# Reading a nanobody interface with a KOW domain-containing protein

The target is a KOW domain-containing protein from Halalkalibacter, possibly a single domain of it: MSDVAEKPEINIQIDDRVEVTKGEYKGEKATVINVYNNTIAVNFDAITQQDGSNLRTVVKHDSYKKITG

The starting binder is a nanobody: QVQLVESGGGLVQSGDSLRLSCTASGRTSDIAIVGWYRQAPGKRRELVADIIDDYPPQYADSVKGRFTISRDNTKDTVYLQMNSLKPEDTAVYYCNARDDADGSDYWGKGTQVTVSS

Here is the predicted structure of the unmutated complex.
């Protein structure tokens, strides 16, 4: 029996758009700043209150989905 | 795990400067975002400044031009230089780190800054 197909590659890049799917910021949309082994660093557009004052955090790879737009 | 220890707070007069330090220990190689937050009595904790990797720092509008965040990776230390302090800057200042290892969020215990007129 073939054991397992290869795990789907996480196909995410800097400047991609994502929607958070789990946790405190579920439903919030963000832009990817950097990609790490276990997480992405993101900047939240809807939580921006002032010019240059954005919420930035890390999000695990299982806690967002890529969006087109 | 990461532990964060702030220092450098105190009582100063309006117009003075202070420099806060935050030293990280433990598993520090996976820290992605470091920053400073502050909380005044009766108010929500708010961002002051943060750094992601070697990207330009971000500042709250209320501190732009007066505060500068920087870090020294050889000492696992983040600084906040606070110039032209105002009574409105009175708050407990907290160091924050967010890591890549498991997406965890770490906070220091805070250091009090009090600015009198």
């Amino acid at each position: 029996m073939s054991d397992v197909a290869e795990k789907p590659e996480i196909n995410i890049q800097i400047d991609d758009r994502v929607e958070v799917t789990k946790g405190e910021y579920k439903g919030e949309k963000a832009t990817v700043i950097n990609v790490y082994n276990n997480t992405i660093a993101v900047n939240f557009d809807a939580i921006t209150q002032q010019d240059g004052s954005n919420l930035r955090t890390v999000v695990k790879h299982d806690s967002y989905k890529k969006i087109t737009g | 795990q990461v532990q964060l220890v702030e220092s450098g707070g105190g009582l100063v007069q309006s117009g003075d400067s202070l420099r806060l330090s935050c030293t990280a220990s433990g598993r520090t190689s996976d820290i992605a975002i470091v920053g400073w937050y502050r909380q005044a009595p009766g108010k929500r904790r708010e961002l002051v400044a943060d750094i992601i990797d070697d990207y330009p720092p971000q500042y709250a509008d209320s501190v732009k031009g007066r505060f500068t965040i920087s870090r020294d990776n050889t000492k696992d230390t983040v600084y906040l230089q606070m110039n032209s302090l105002k009574p409105e800057d009175t708050a407990v200042y907290y160091c924050n780190a967010r890591d890549d290892a498991d997406g965890s969020d770490y906070w220091g215990k805070g250091t009090q800054v009090t600015v009198s007129s």

The site covers target strands bearing Ile33, Asn34, Thr39, Ala41, Arg56, Thr57, Val58 and Lys60, and loops bearing Tyr36, Asn38 and Asp51. Every structure and binding outcome here is computed, and none comes from an experiment.

Numbering is sequential along each chain, not an antibody scheme. Target residues are always labelled as such, and all others are the binder's. Each design modifies the baseline, the best sequence so far.

## Design 1

Q: Tyr55 packs against target Ile33 and hydrogen-bonds to its backbone, while Pro56 and Asp102 graze target Arg56 and Lys60, respectively. Would isoleucine in place of Tyr55, glutamate in place of Pro56 and tryptophan in place of Asp102 leave binding unaffected?

A: No, predicted binding drops. No reliable pose emerges, so the cause stays unclear.

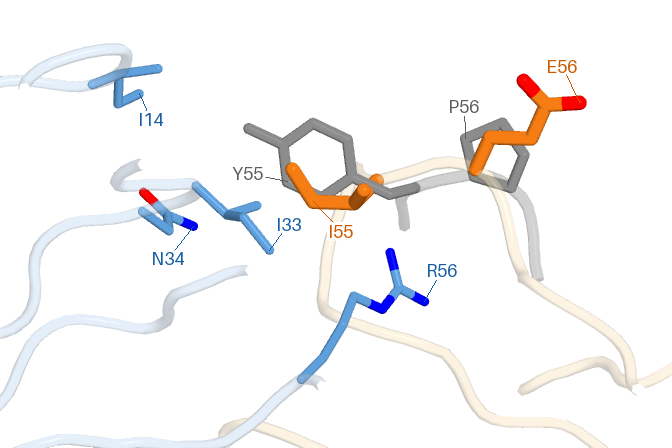
Isoleucine 55 and glutamate 56 near target Ile33 and Arg56, with old side chains gray, new ones orange and target residues blue. Throughout, dashed lines are the polar contacts of just the one model drawn; the text goes by what most predictions agree on, which may be fewer bonds.

## Design 2

Q: Asp53 hydrogen-bonds to target Asn34 and Tyr36; Arg98 lies against target Thr57 and Val58, hydrogen-bonding to the threonine. Is asparagine in place of Asp53, with histidine in place of Arg98, an improvement or a regression?

A: A predicted regression, with the binder's placement uncertain. Either substitution could be responsible.

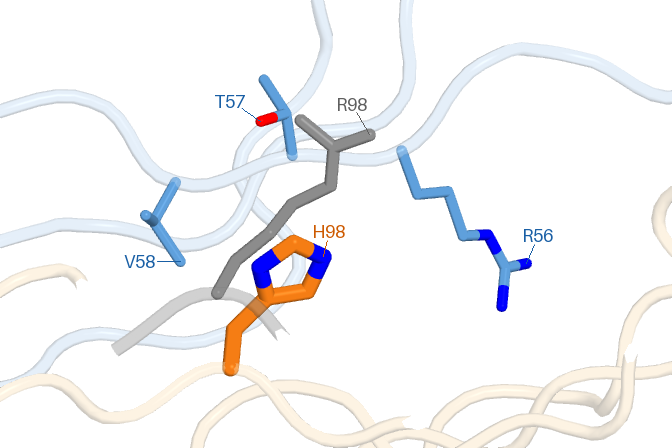
Histidine in place of Arg98, near target Thr57 and Val58.

## Design 3

Q: Ile52 rests on target Ile33 and Arg56, Pro56 grazes that arginine, and Asp100 hydrogen-bonds to target Asn38 and Thr39. What would you anticipate from tryptophan in place of Ile52, leucine in place of Pro56 and serine in place of Asp100?

A: A decline in predicted binding, without a dependable pose. Tryptophan may crowd the interface, or serine may fail to reproduce aspartate's bonds.

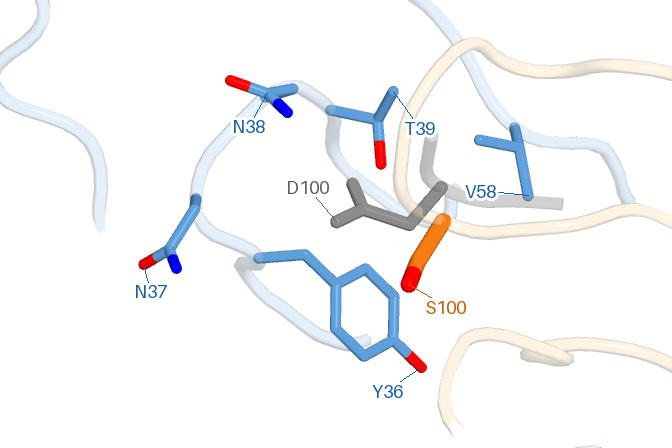
Serine in place of Asp100, near target Tyr36, Asn38 and Thr39.

## Design 4

Q: Asp99, in CDR3, only brushes target Thr39 and Val58. True or false: valine in place of Asp99 weakens predicted binding.

A: False; predicted binding tightens, and this becomes the baseline. Valine's contacts are equally marginal, but Asp100 now bonds to target Asn38 through its side chain instead of its backbone, and the Asp102 backbone bonds to target Lys60. Removing a charge may help this acidic loop settle.

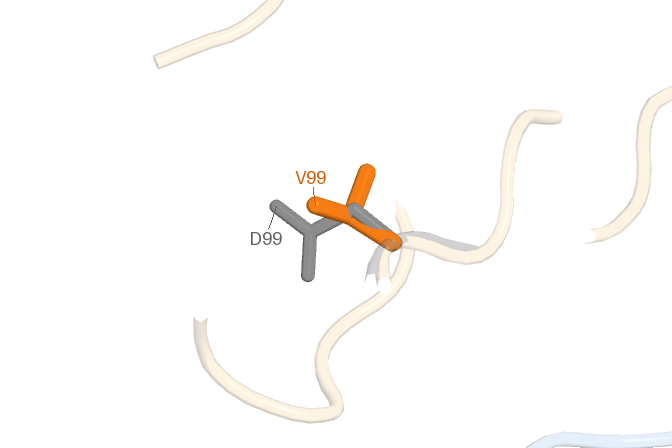
Valine in place of Asp99, with no target residue close enough to draw.

## Design 5

Q: In CDR2, Ile51 skims target Arg56, Asp53 bonds to target Asn34 and Tyr36, and Tyr55 meets target Ile33. Do proline in place of Ile51, serine in place of Asp53 and arginine in place of Tyr55 make the binder less effective?

A: Yes, far less effective in the prediction, with no trustworthy pose. Proline may distort the backbone entering the loop, though its effect is not isolated.

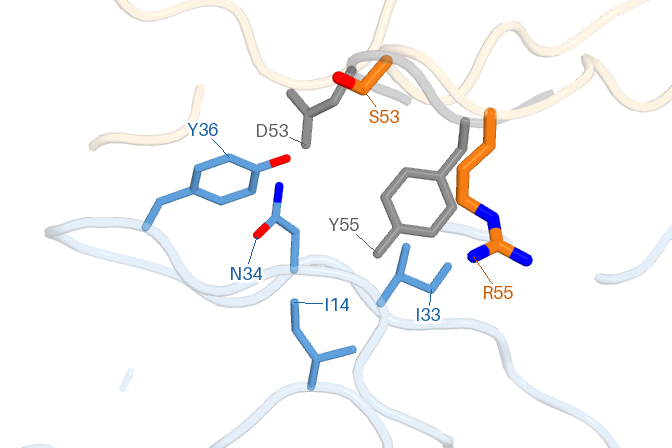
Arginine 55 and serine 53, overlaid on the earlier pose near target Ile33, Asn34 and Tyr36.

## Design 6

Q: Ile52 contacts target Ile33 and Arg56, Arg98 contacts target Thr57 and Val58, and Val99 brushes target Thr39 and Val58. Do valine in place of Ile52, lysine in place of Arg98 and glutamate in place of Val99 tighten binding?

A: No, modelled binding weakens. Val52 and Lys98 keep the same packing partners, but the hydrogen bond to target Thr57 disappears. Glu99 also restores the charge removed in design 4, a plausible cost.

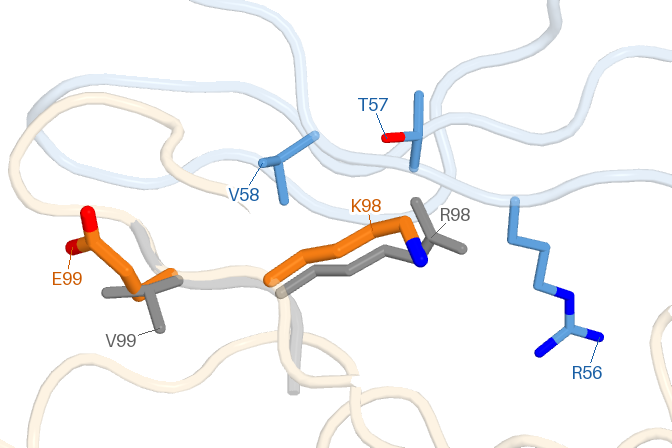
Lysine 98 and glutamate 99, with target Thr57 and Val58.

## Design 7

Q: Arg98 lies across target Thr57 and Val58. Is it true that glutamate in place of Arg98 leaves binding unaffected?

A: No, predicted binding drops sharply, and the pose becomes uncertain. A shorter, negative side chain probably suits this partly nonpolar patch poorly, especially beside an already acidic CDR3.

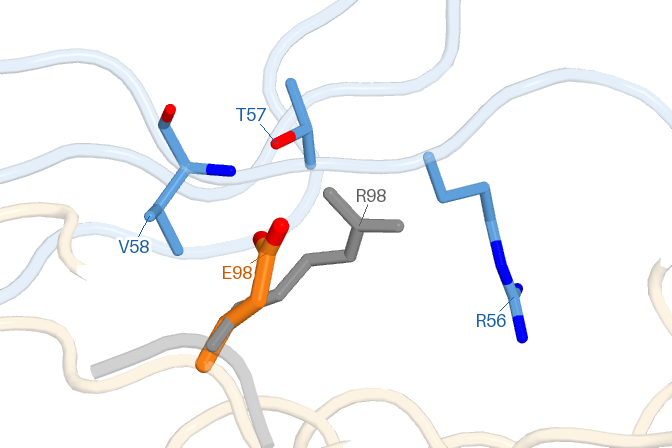
Glutamate in place of Arg98, overlaid on the earlier pose near target Thr57 and Val58.

## Design 8

Q: Asp53 bonds to target Asn34 and Tyr36, and Ala101 grazes target Asn38. Is leucine in place of Asp53, with aspartate in place of Ala101, an improvement or a regression?

A: A computed regression. Leu53 makes only a backbone hydrogen bond to target Asn34, and Asp101 stays peripheral. Tyr55 gains packing against target Arg56, but it and Asp100 each lose hydrogen bonding, which may contribute to the decline.

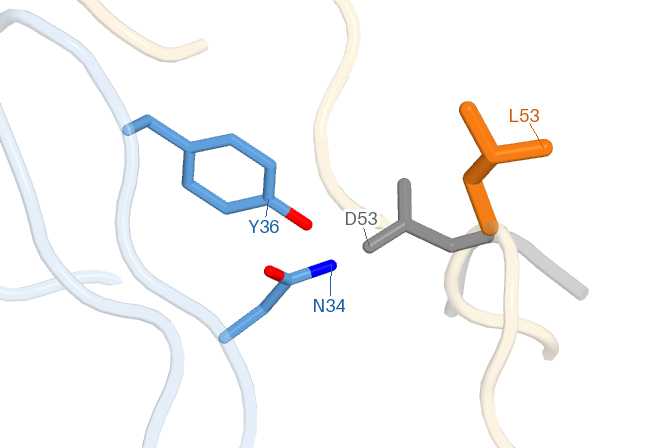
Leucine in place of Asp53, near target Asn34 and Tyr36.

## Design 9

Q: Tyr55 bonds to the backbone of target Ile33, Arg98 bonds to target Thr57, and Gly103 skims target Thr39, Val58 and Lys60. What would you expect from phenylalanine in place of Tyr55, isoleucine in place of Arg98 and alanine in place of Gly103?

A: A predicted improvement, and all three carry forward. Phe55 packs against target Ile33 and Asn34, Ile98 against target Thr57 and Val58, and Ala103 against target Lys60. Ile52 also reaches target Ala41. Nonpolar packing seems to outweigh hydrogen bonds lost at positions 55, 98 and 102.

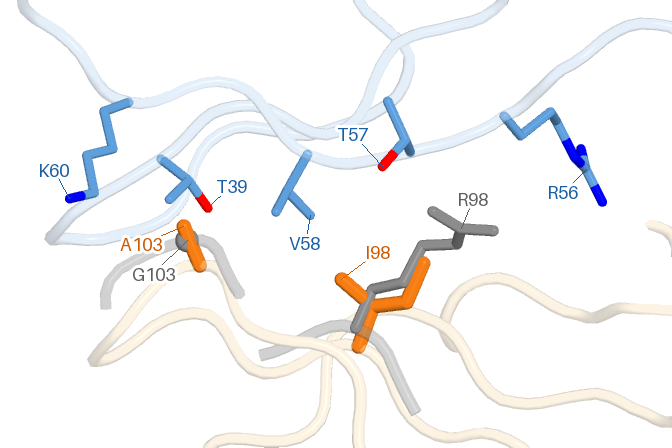
Isoleucine 98 and alanine 103, near target Thr57, Val58 and Lys60.

## Design 10

Q: Asp102 has only glancing contact with target Lys60. True or false: tyrosine in place of Asp102 weakens predicted binding.

A: True, the variant is predicted to bind less tightly. Tyrosine's contact is just as faint, so contacts offer no explanation; lost longer-range attraction to the lysine is one possibility.

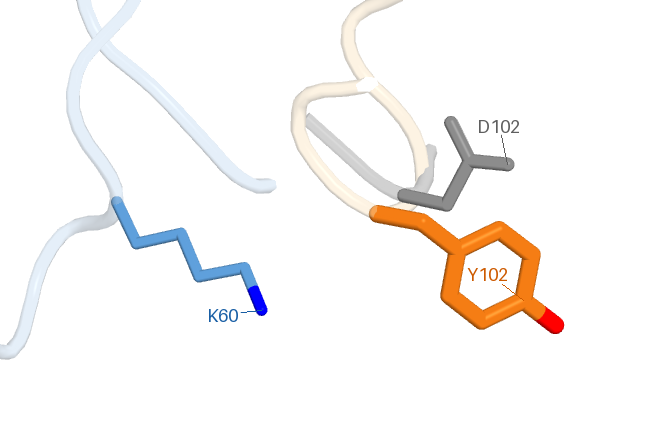
Tyrosine in place of Asp102, near target Lys60.

## Design 11

Q: Asp53 hydrogen-bonds to target Asn34 and Tyr36 and sits against the latter. Does arginine in place of Asp53 make the binder less effective?

A: Yes, predicted binding is much weaker, with no reliable placement. Arginine reverses the charge and may be too long for this spot.

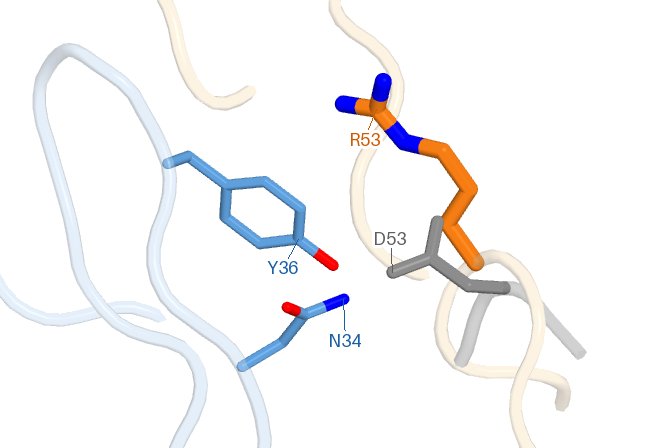
Arginine in place of Asp53, near target Asn34 and Tyr36.

## Design 12

Q: Asp50 forms a salt bridge with target Arg56, and Phe55 rests on target Ile33 and Asn34. Does tyrosine in place of both Asp50 and Phe55 tighten binding?

A: No, computed binding is far weaker and the pose unresolved. Earlier baselines accommodate Tyr55, so suspicion falls on trading the salt bridge for a bulky ring.

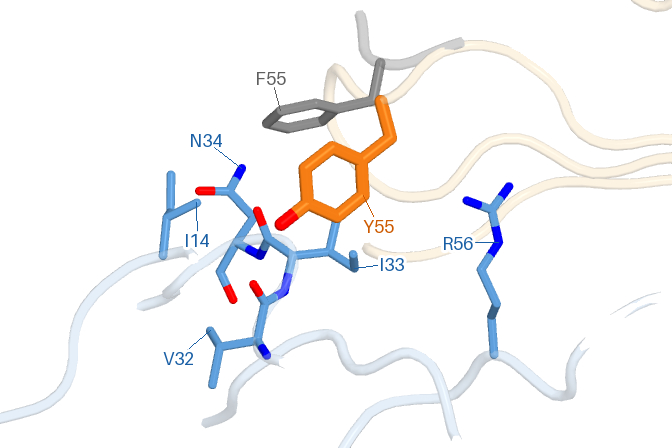
Tyrosine in place of Phe55, overlaid on the earlier pose near target Ile33 and Asn34.

## Design 13

Q: Ala101 brushes target Asn38, while Asp105 has no consistent target contact. Would leucine in place of Ala101 and glutamate in place of Asp105 leave binding unaffected?

A: No, predicted binding rises, and both join the baseline. Neither gains a contact, and Gln58 loses its packing against target Ser53, so the contacts do not explain the gain.

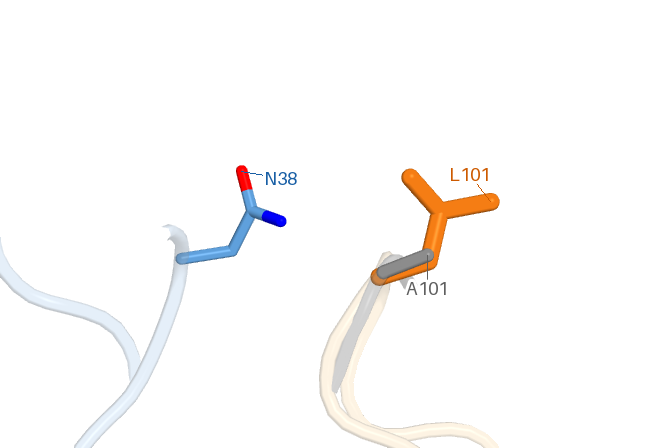
Leucine in place of Ala101, near target Asn38.

## Design 14

Q: Asp100 sits against target Tyr36 and hydrogen-bonds to the backbones and side chains of target Asn38 and Thr39. Is phenylalanine in place of Asp100 an improvement or a regression?

A: A large predicted regression, leaving no credible pose. Phenylalanine's ring cannot replace those bonds and probably overfills the space.

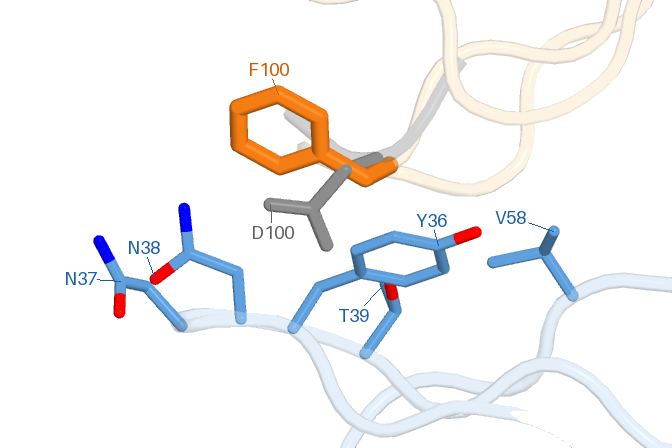
Phenylalanine in place of Asp100, near target Tyr36, Asn38 and Thr39.

## Design 15

Q: Ile52 nestles among target Ile33, Ala41 and Arg56. What would you anticipate from tyrosine in place of Ile52?

A: A steep decline in predicted binding, and the binder cannot be placed reliably. A space that fits a branched aliphatic group is probably too tight for an aromatic ring, consistent with design 3.

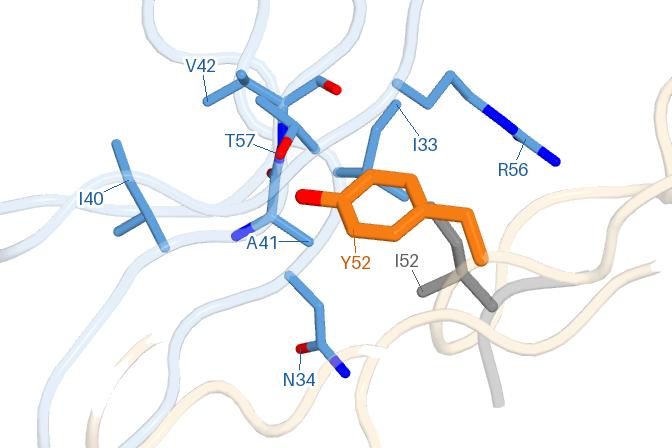
Tyrosine in place of Ile52, overlaid on the earlier pose near target Ile33, Ala41 and Arg56.

## Design 16

Q: Asp53 bonds to target Asn34 and Tyr36, and Asp102 grazes target Lys60. True or false: glycine in place of Asp53, with tyrosine in place of Asp102, weakens predicted binding.

A: True, modelled binding weakens. Gly53 only skims its former partners, and Tyr102 remains peripheral. Ala32 gains a backbone bond to target Tyr36, while Gln58 and Asp61 lose bonds to target Asn54 and Asp51. Tyr102 is unfavorable alone, so glycine need not be the cause.

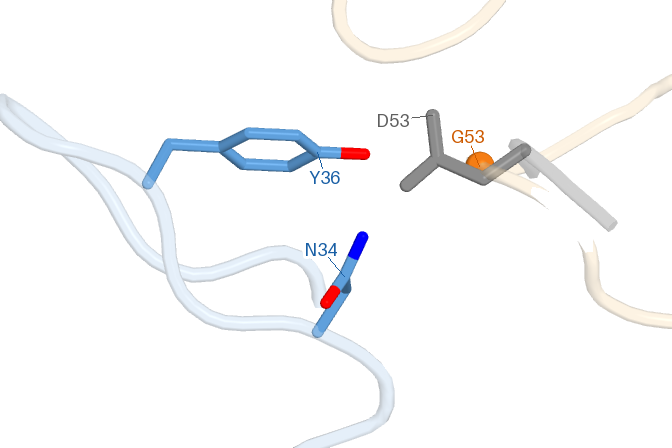
Glycine in place of Asp53, near target Asn34 and Tyr36.

## Design 17

Q: Asp53 again starts out bonded to target Asn34 and Tyr36, while Pro56 grazes target Arg56. Do glycine in place of Asp53 and alanine in place of Pro56 tighten binding?

A: Yes, predicted binding tightens, giving a new baseline. The Gly53 and Ala32 backbones bond to target Tyr36, and the Ala56 backbone to target Arg56. Binder Ile33 reaches target Ala41, while Phe55 loses its packing against target Ile33. A more flexible CDR2 may position its backbone better for hydrogen bonding.

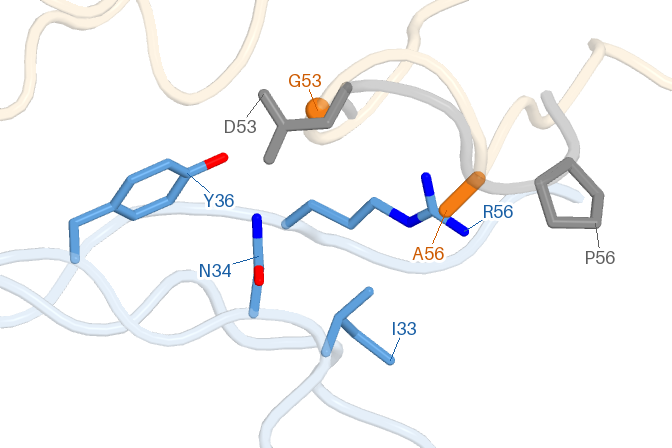
Glycine 53 and alanine 56, near target Tyr36 and Arg56.

## Design 18

Q: Val34 and Asp54 make no lasting target contact, and Ile98 now rests on target Val58 alone. Do methionine in place of Val34, asparagine in place of Asp54 and tyrosine in place of Ile98 make the binder less effective?

A: No, it is predicted to be more effective, and all three are kept. Tyr98 spans target Thr57 and Val58, and Asp30 meets target Tyr36. The broader ring may cover the strand better, though the other substitutions could contribute.

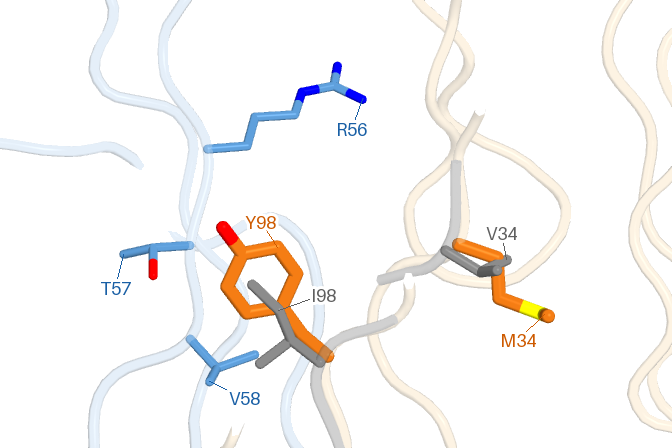
Tyrosine 98 and methionine 34, with target Arg56, Thr57 and Val58.

## Design 19

Q: Ala56 bonds through its backbone to target Arg56, Tyr98 covers target Thr57 and Val58, and Ala103 meets target Lys60. Would proline in place of Ala56, lysine in place of Tyr98 and glycine in place of Ala103 leave binding unaffected?

A: No, predicted binding falls greatly. Lys98 keeps the same partners, but the bond at position 56 and the packing at 103 vanish, along with some CDR1 packing. These losses probably add up.

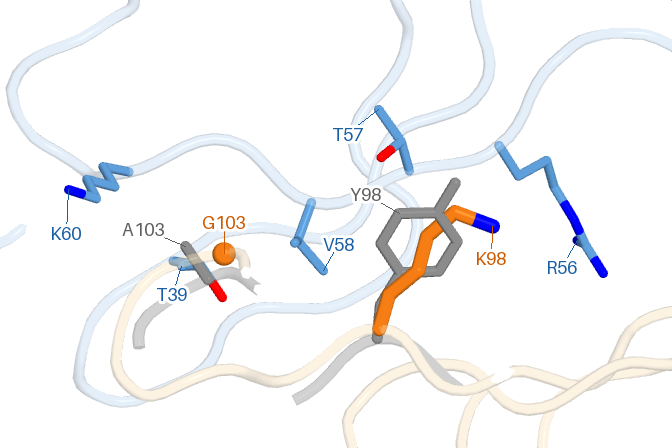
Lysine 98 and glycine 103, near target Thr57, Val58 and Lys60.

## What the target wants

Design 18 is the best overall, with a confidently modelled interface and far better predicted binding than the start: QVQLVESGGGLVQSGDSLRLSCTASGRTSDIAIMGWYRQAPGKRRELVADIIGNFAPQYADSVKGRFTISRDNTKDTVYLQMNSLKPEDTAVYYCNAYVDLDASEYWGKGTQVTVSS

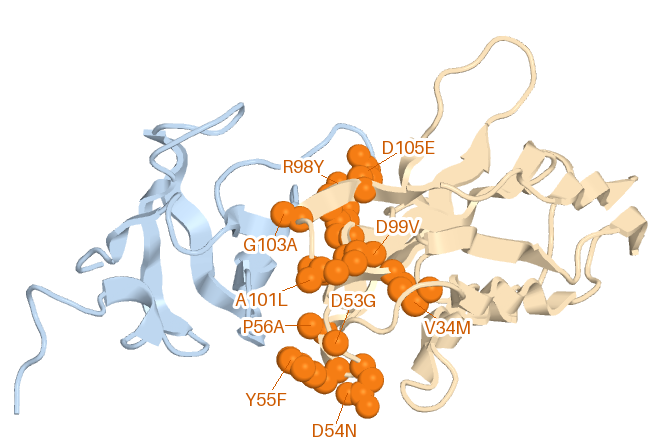
The final complex, with the target pale blue, the binder pale orange and side chains that differ from the start as orange spheres.

The predictions favor keeping Asp100 bonded to target Asn38 and Thr39, and a compact aliphatic Ile52 against target Ile33, Ala41 and Arg56. The Asp50 salt bridge to target Arg56 also appears important, although it is never changed alone.

Around these anchors, they favor tyrosine or isoleucine at 98 over target Thr57 and Val58, valine over an acid at 99, and alanine at 103 against target Lys60. In CDR2, Gly53 with Ala56 offers backbone bonds to target Tyr36 and Arg56. Of these gains, only Val99 is tested in isolation.

The predictions argue against aromatic rings at 52, 100 and probably 50, arginine at 53, glutamate at 98 and tyrosine at 102.